# Side-chain swaps in a minibinder against a RidA family protein

The starting design is a 72-residue minibinder that rests its second and third helices against a RidA family protein from Pseudomonadota, mostly on proline-rich loops.

Target sequence: MSSIVFHRAPSAAPPPPSARYSHAVEAGGWLYVTGQLPVDPDAPDHPLPEGIEAQAQLCFRNLERIVEHAGFALSNTVFVRIYLREFDADYTDFNRVYDRYFDDAARLPARTTIGVAQLGRNARVEIDAVLHAVR

Starting design: MTEEEKQELLGYVKQALAAKTSEEATDALYKMMYAGKDVKDPDDKKFAHRAFLPIAKRARKLEKAEIKARRQ

Predicted complex (target, then binder):
């Protein structure tokens, strides 16, 4: 069985101390990235940015920080899950940001997008991802 | 926070600044955050945040260098 690497990325927002998880877990060329809230890594206890576009941009920046730490890129994404607290209000504007990060029609990841009743920190969006790369 | 608790947090700052790898500095960062997890007082929160910043900065500096070296 291949070794399993538990990644802690100091450039990404740290997990809250009471929540016990890794930023990502890597095995056999697969990377499983924990759901990212729009938390500023320089000030993790400050209020979240306002509005879905600012929050989505920060979530994707946090994902980029984690995957780069692990030696991957967002272009290695095979599956992405989007959790929206305000689905009807935010879906279109969220996708405007999303499309900047996944802009190659031949390499679009599989995707699930759902509305949820609540997210941590009362966030508007949370994003997790699974990546694969031959390393 | 007690003086003992403040000195524990400062110990993690020293540990992170002496670290030679991103993982070592990150370990100190997570230990520092865990040690301060129940802090509620606003002045104590400011102290913990001031301890957080130099640790995070050191860990990120090492991380950036390690990522750069890997790409060469």
């Amino acid at each position: 069985m291949s070794s399993i690497v538990f990644h802690r990325a100091p450039s990404a927002a740290p997990p809250p101390p009471s929540a016990r998880y890794s930023h990502a877990v890597e095995a056999g060329g697969w990377l499983y990235v924990t759901g990212q809230l729009p938390v500023d890594p320089d000030a993790p206890d400050h209020p979240l940015p306002e509005g879905i576009e600012a929050q989505a941009q920060l979530c994707f920046r946090n994902l980029e920080r984690i995957v780069e730490h692990a030696g991957f890129a967002l272009s290695n994404t095979v599956f992405v899950r989007i959790y929206l607290r305000e689905f009807d209000a935010d879906y279109t504007d969220f996708n405007r940001v999303y499309d900047r990060y996944f802009d190659d029609a031949a390499r679009l990841p599989a995707r699930t997008t759902i509305g949820v009743a609540q997210l941590g920190r009362n966030a508007r969006v949370e994003i997790d991802a699974v990546l694969h790369a031959v390393r | 926070m007690t003086e003992e608790e403040k000195q524990e947090l400062l110990g993690y700052v020293k540990q992170a600044l002496a670290a030679k790898t991103s993982e070592e500095a990150t370990d100190a960062l997570y230990k520092m955050m865990y040690a301060g997890k129940d802090v509620k007082d606003p002045d104590d929160k400011k102290f913990a945040h001031r301890a957080f910043l130099p640790i995070a900065k050191r860990a990120r500096k090492l991380e950036k260098a390690e990522i750069k070296a890997r790409r060469q």

Helix 2 lies along target Arg8, Pro14, Pro15 and Pro17. Helix 3 runs from target Pro44 past target Pro10 to target Glu68 and His69. Residues belong to the binder unless marked as the target's. Every structure and binding outcome here is computed, and none has been measured.

Each mutant is made from, and compared with, the working design, meaning the best one so far.

## Arg60 to Leu and Glu63 to Leu

On helix 3, Arg60 forms a salt bridge with target Asp42 and hydrogen-bonds to the backbone of target Pro10 and Pro41. Glu63 hydrogen-bonds to target Ser11 and His69. With both swapped to leucine, predicted binding is much weaker. No reliable pose emerges, probably because leucine side chains cannot make these polar links.

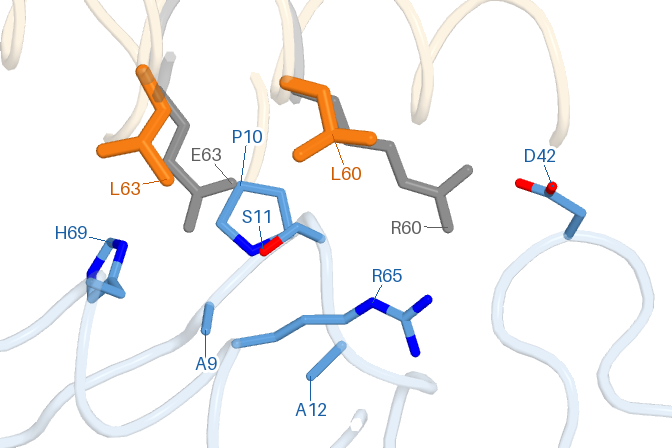
Arg60 to Leu and Glu63 to Leu overlaid on the earlier pose, with old side chains gray, new ones orange, and target residues including Ser11, Asp42 and His69 blue. Each close-up shows one of several predicted models, with close polar atoms joined by dashes; some don't hold up in repeat predictions, and the text doesn't count them.

## Asp43 to Glu

Asp43, on helix 3, has no lasting contact with the target. Lengthening it is predicted to be harmless but no help, and the swap is not kept. Glu43 likewise engages nothing steadily.

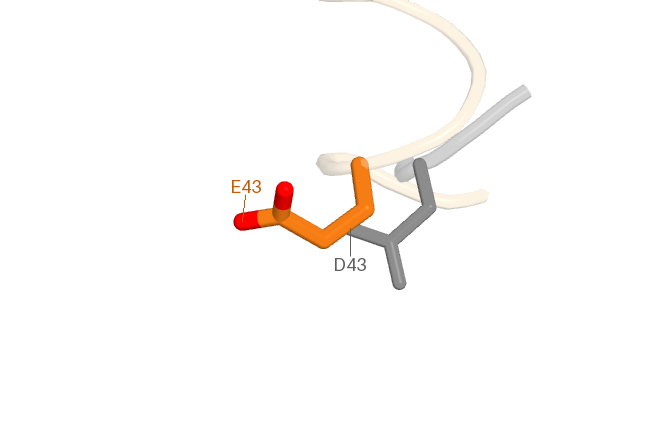
Asp43 to Glu, with no target residue close enough to draw.

## Glu63 to Gln and Arg70 to Glu

Glu63 bonds to target Ser11 and His69, while Arg70, near the binder's end, bonds to that histidine's backbone. The modelled interaction gets far weaker. The mutant cannot be placed with confidence, and either charge change could be responsible.

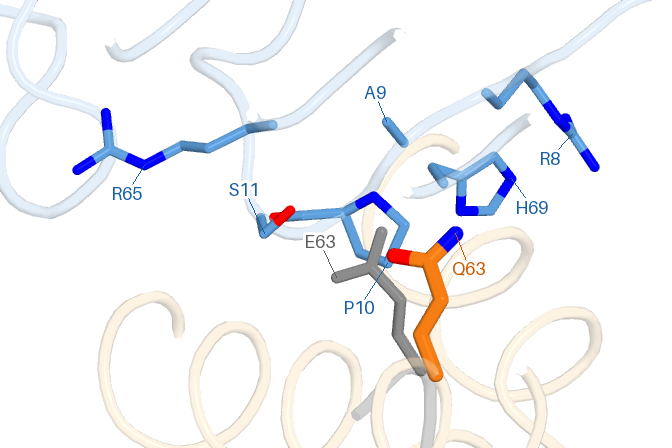
Glu63 to Gln on the earlier pose, near target Pro10, Ser11 and His69.

## Leu53 to Ala and Ala59 to Tyr

Along helix 3, Leu53 grazes target Asp42 and Ala59 sits against target Pro10. The pair is predicted to weaken binding greatly. No dependable pose is found; perhaps tyrosine is too large for the space beside the proline.

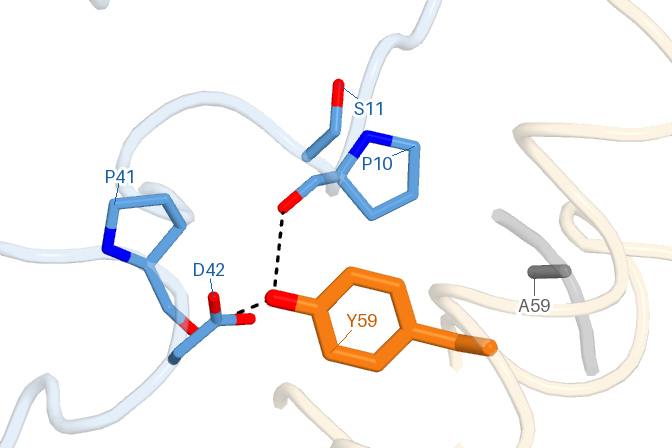
Ala59 to Tyr beside target Pro10 and Ser11.

## Arg60 to Trp

Arg60 spans the loops carrying target Pro10 and Asp42. Tryptophan here is expected to hurt. The placement becomes uncertain, suggesting that bulk cannot replace arginine's charge and hydrogen bonding.

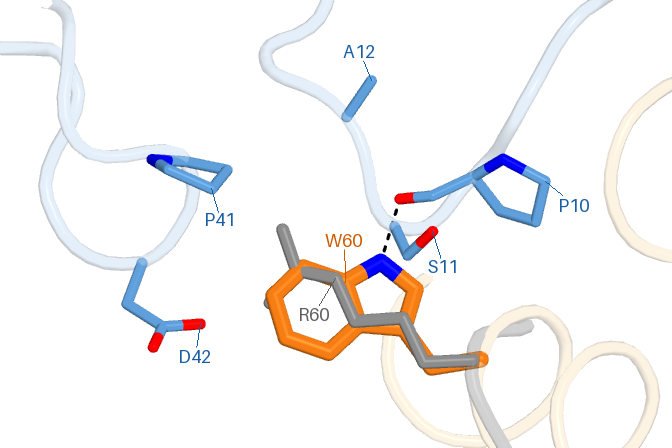
Arg60 to Trp with target Pro10, Pro41 and Asp42.

## Leu53 to Phe

Leu53 only brushes target Asp42. Predicted binding is about the same with phenylalanine, so leucine stays. The ring is equally peripheral, and neighbouring Phe52 loses touch with target Pro44.

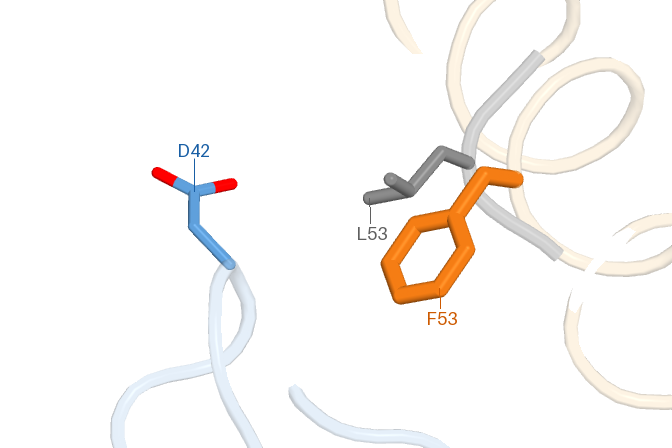
Leu53 to Phe next to target Asp42.

## Tyr30 to Leu and Leu53 to Tyr

Tyr30, on helix 2, lies against target Arg8 and Pro15, while Leu53 skims target Asp42. These swaps are predicted to be very harmful. No convincing pose remains. Losing the broad Tyr30 ring is a plausible cause, though it is not tested alone.

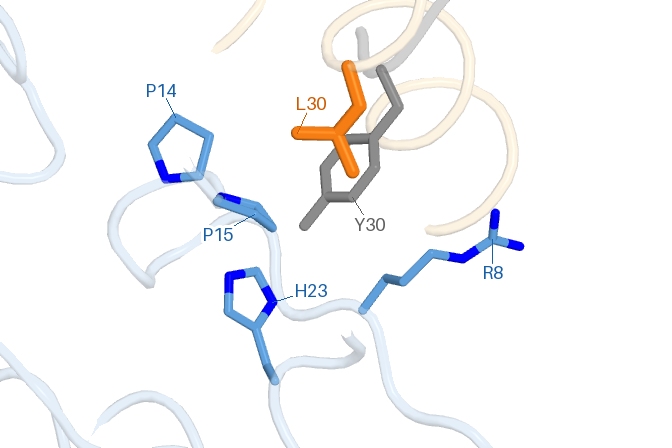
Tyr30 to Leu among target Arg8, Pro14, Pro15 and His23.

## Phe52 to Tyr

Phe52, on helix 3, nestles against target Pro14 and Pro44. Adding a hydroxyl is predicted to strengthen binding, and this mutant becomes the working design.

Tyr52 keeps the proline contacts and hydrogen-bonds to the backbone of target Pro41, which likely explains the gain. Elsewhere, Tyr30 reaches target Pro14, His49 bonds to target Asp45 and Leu53 settles against target Asp42, while Glu63 loses its backbone bond to target Ser11.

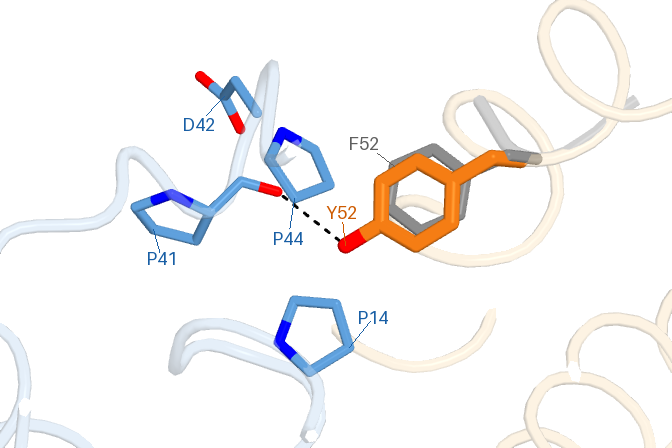
Phe52 to Tyr with target Pro14, Pro41 and Pro44.

## Ser22 to Val and Arg70 to Thr

Ser22, on helix 2, hardly reaches target Pro10, and Arg70 bonds to the backbone of target His69. Predicted binding is far weaker. Val22 does press against the proline, but Thr70 makes no steady contact, and the recent gains at Tyr30, His49 and Leu53 disappear. Losing arginine's reach may outweigh the added packing.

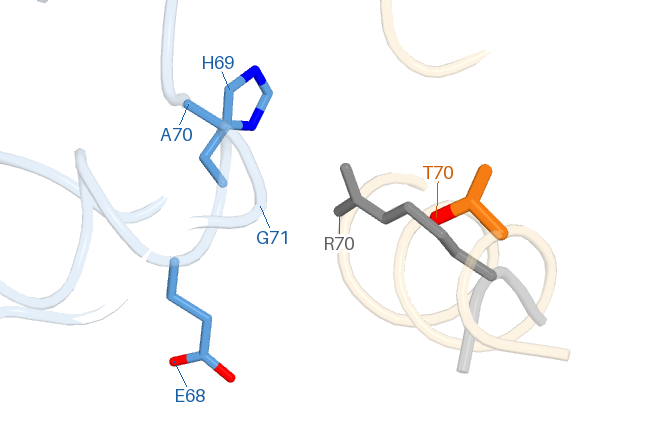
Arg70 to Thr near target Glu68, His69 and Gly71.

## Glu23 to Asp and Tyr34 to Glu

On helix 2, Glu23 forms a salt bridge with target Arg8, and Tyr34 lightly touches target Pro17 and Arg20. The modelled interaction gets stronger, and both swaps are carried forward.

Asp23 keeps the salt bridge and adds a hydrogen bond from its own backbone to target Arg8. Glu34 bonds to the side chain and backbone of target Ser18. Either could supply the gain. Other contacts shift too, with His49 moving from target Asp45 to the backbone of target Asp42.

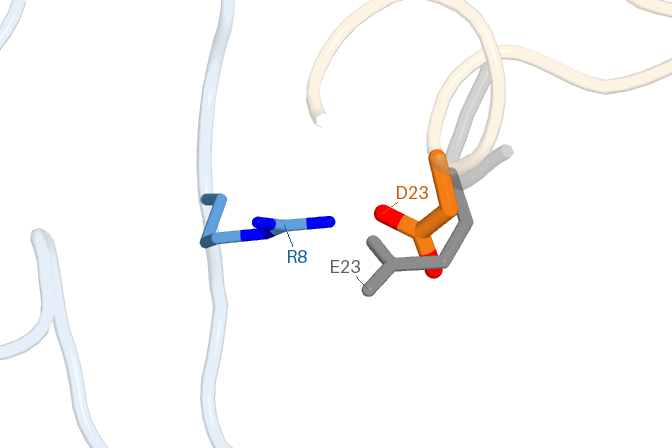
Glu23 to Asp beside target Arg8.

## Asp27 to Thr and Glu63 to Lys

Asp27, on helix 2, pairs with target Arg8, and Glu63 bonds to target Ser11 and His69. Replacing both acids is expected to hurt badly. The mutant has no trustworthy pose, plausibly because threonine lacks the charge and lysine's side chain cannot accept hydrogen bonds.

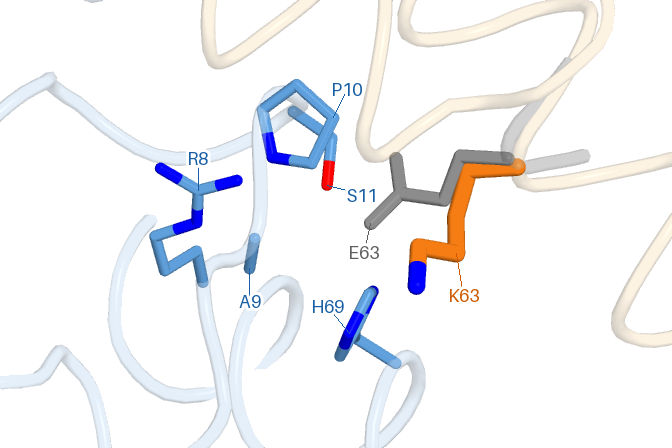
Glu63 to Lys on the earlier pose, near target Ser11 and His69.

## Arg60 to Tyr and Ile67 to Tyr

Arg60 links target Pro10, Pro41 and Asp42, while Ile67, further along helix 3, leans on target His69. Predicted binding is much weaker. The pose is unresolved, which fits another ring failing to replace arginine, although Tyr67 may contribute.

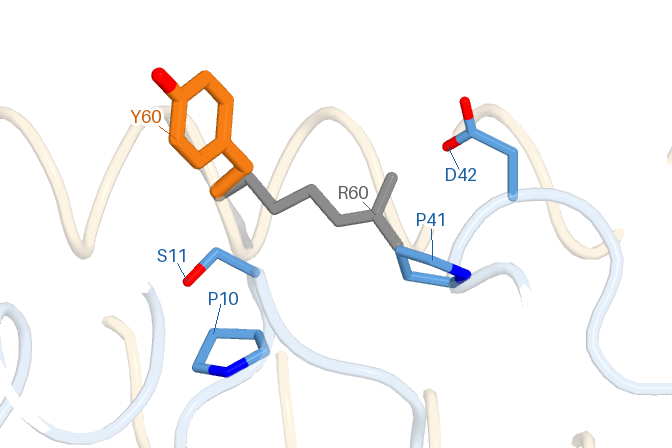
Arg60 to Tyr on the earlier pose, with target Pro10, Pro41 and Asp42.

## Ala48 to Val

Ala48, on helix 3, makes no consistent target contact. Valine is predicted to weaken binding. It makes none either, yet Met33 loses target Pro44, and Tyr52 and Leu53 lose target Asp42, suggesting an indirect effect.

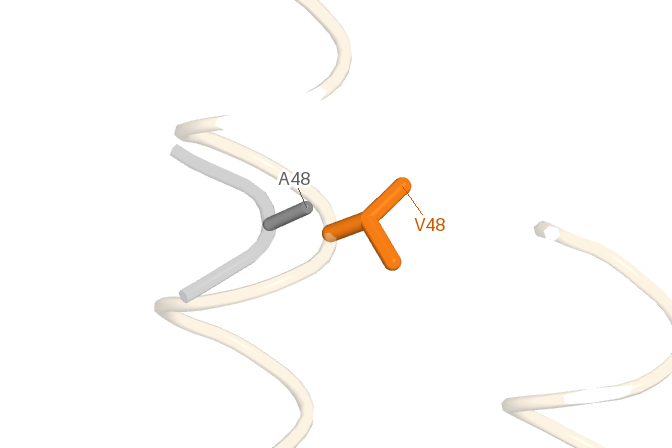
Ala48 to Val, with no target residue within drawing range.

## Met32 to Glu and Ala48 to Val

Neither Met32, on helix 2, nor Ala48 steadily touches the target. Together the swaps are predicted to be helpful, and both enter the working design. The new side chains also stay off the interface, and Met33 loses target Pro44. Since Val48 alone is unfavorable, Glu32 appears to make the difference, but the contacts do not explain how.

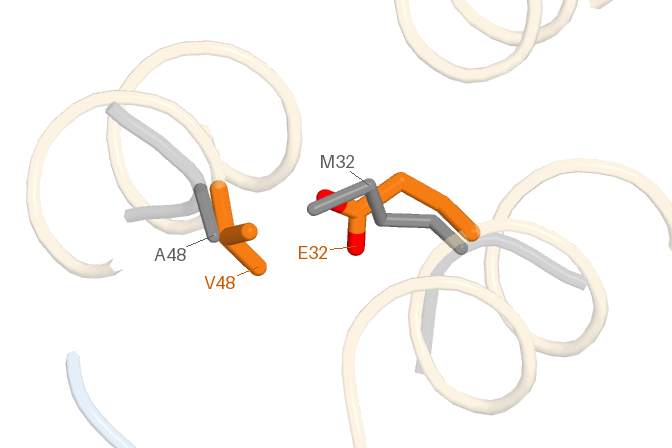
Met32 to Glu and Ala48 to Val, with no target residue near enough to show.

## Thr26 to Tyr and Tyr52 to Trp

Thr26, on helix 2, touches target Arg8, and Tyr52 sits among target Pro14, Pro41, Asp42 and Pro44. The modelled interaction gets much weaker. The binder adopts a different pose, with Tyr26 against target Arg61 and Trp52 against target Arg100 and Tyr101. The larger side chains may not fit the original site.

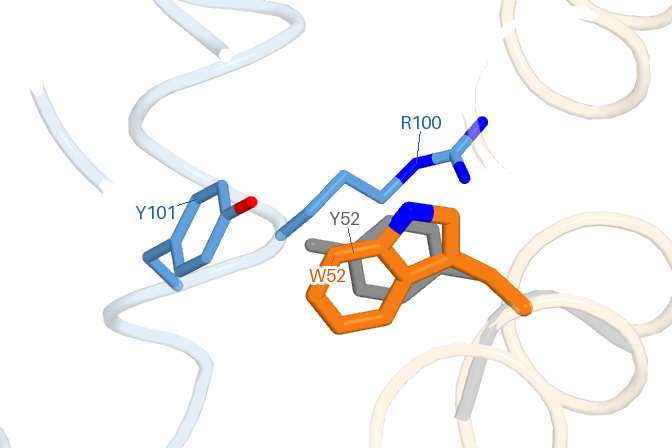
Tyr52 to Trp near target Arg100 and Tyr101, with the old binder laid onto the new pose.

## Thr26 to Trp and Ile67 to Asn

Thr26 rests on target Arg8, and Ile67 on target His69. This pair is predicted to be very harmful. No clear placement results; crowding at position 26 or lost nonpolar contact at 67 could be why.

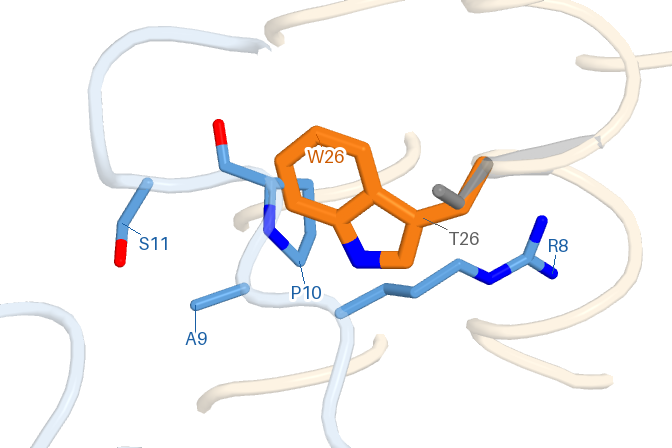
Thr26 to Trp on the earlier pose, by target Arg8 and Pro10.

## Glu63 to Ser

Glu63 lies against target Pro10 and bonds to target Ser11 and His69. Shortening it is predicted to weaken binding sharply. Ser63 retains the proline contact and histidine bond but loses target Ser11 and the packing against target His69. Glutamate's length and charge probably both matter, given the other mutants here.

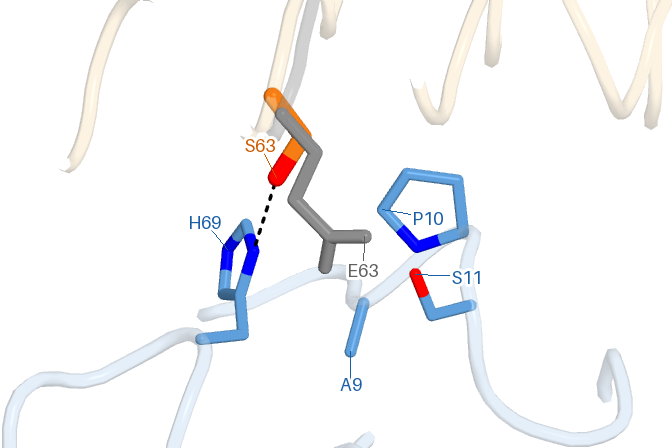
Glu63 to Ser with target Pro10, Ser11 and His69.

## Glu34 to Leu and His49 to Gln

Glu34 bonds to target Ser18, and His49, on helix 3, to the backbone of target Asp42. Predicted binding is weaker. Gln49 preserves its bond, whereas Leu34 merely grazes target Pro17 and Ser18, making position 34 the likelier cause.

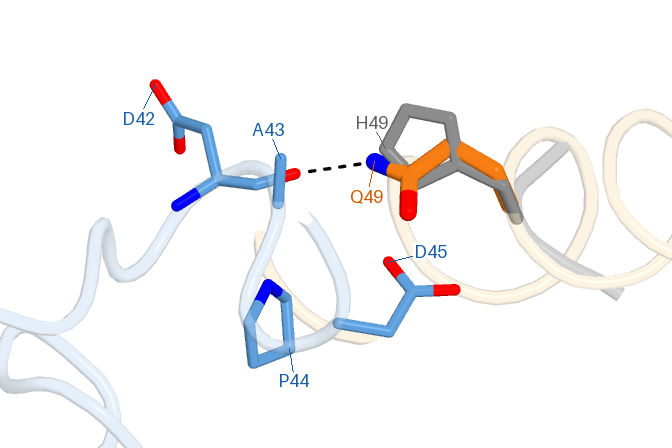
His49 to Gln beside target Asp42, Pro44 and Asp45.

## Arg60 to Ser

Arg60 still holds target Asp42 and the backbone of target Pro10 and Pro41. Serine is expected to hurt greatly. It scarcely reaches target Pro10 and Ser11. Although Arg70 gains a backbone bond to target Glu68, Asp23 releases target Arg8 and Glu34 loses the backbone of target Ser18, so Arg60 may steady the whole interface.

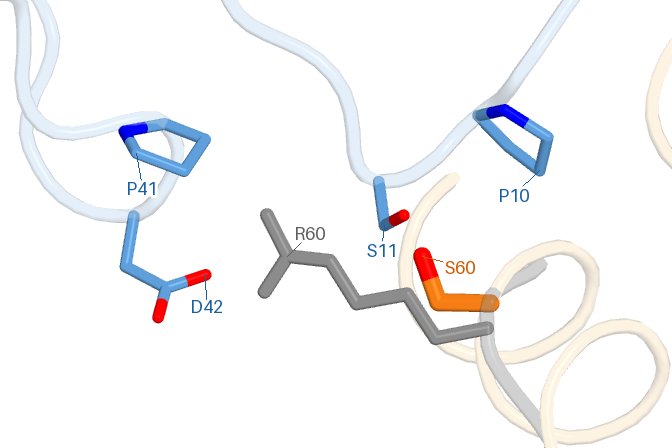
Arg60 to Ser with target Pro10, Ser11, Pro41 and Asp42.

## The final design and what the target wants

The best design carries Glu23 to Asp, Met32 to Glu, Tyr34 to Glu, Ala48 to Val and Phe52 to Tyr. Its predicted binding is far stronger than the start's, and its interface is modelled with confidence.

Final design: MTEEEKQELLGYVKQALAAKTSDEATDALYKEMEAGKDVKDPDDKKFVHRAYLPIAKRARKLEKAEIKARRQ

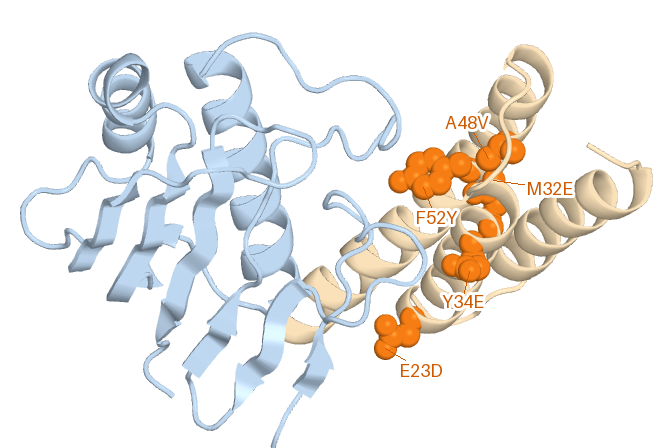
The whole final complex, with the target pale blue, the binder pale orange and side chains that differ from the start as orange spheres.

The predictions favor a binder that covers the target's prolines while hydrogen-bonding to the exposed loop backbone around them. On helix 3, that means long, charged side chains: Arg60 for target Pro10, Pro41 and Asp42, and Glu63 for target Ser11 and His69. Tyr52 supplies a ring for the prolines and a hydroxyl for the backbone.

Evidence from paired swaps is less certain. It favors acids at 23 and 27 and an aromatic ring at 30 around target Arg8, a hydrogen-bond acceptor at 34 for target Ser18, and Ile67 and Arg70 beside target His69.

The models argue against replacing Arg60 or Glu63 and, more tentatively, against bulky rings at 26 or 59. Positions 43 and 53 tolerate conservative swaps, but positions off the interface, such as 32 and 48, can still change predicted binding and are best judged in combination.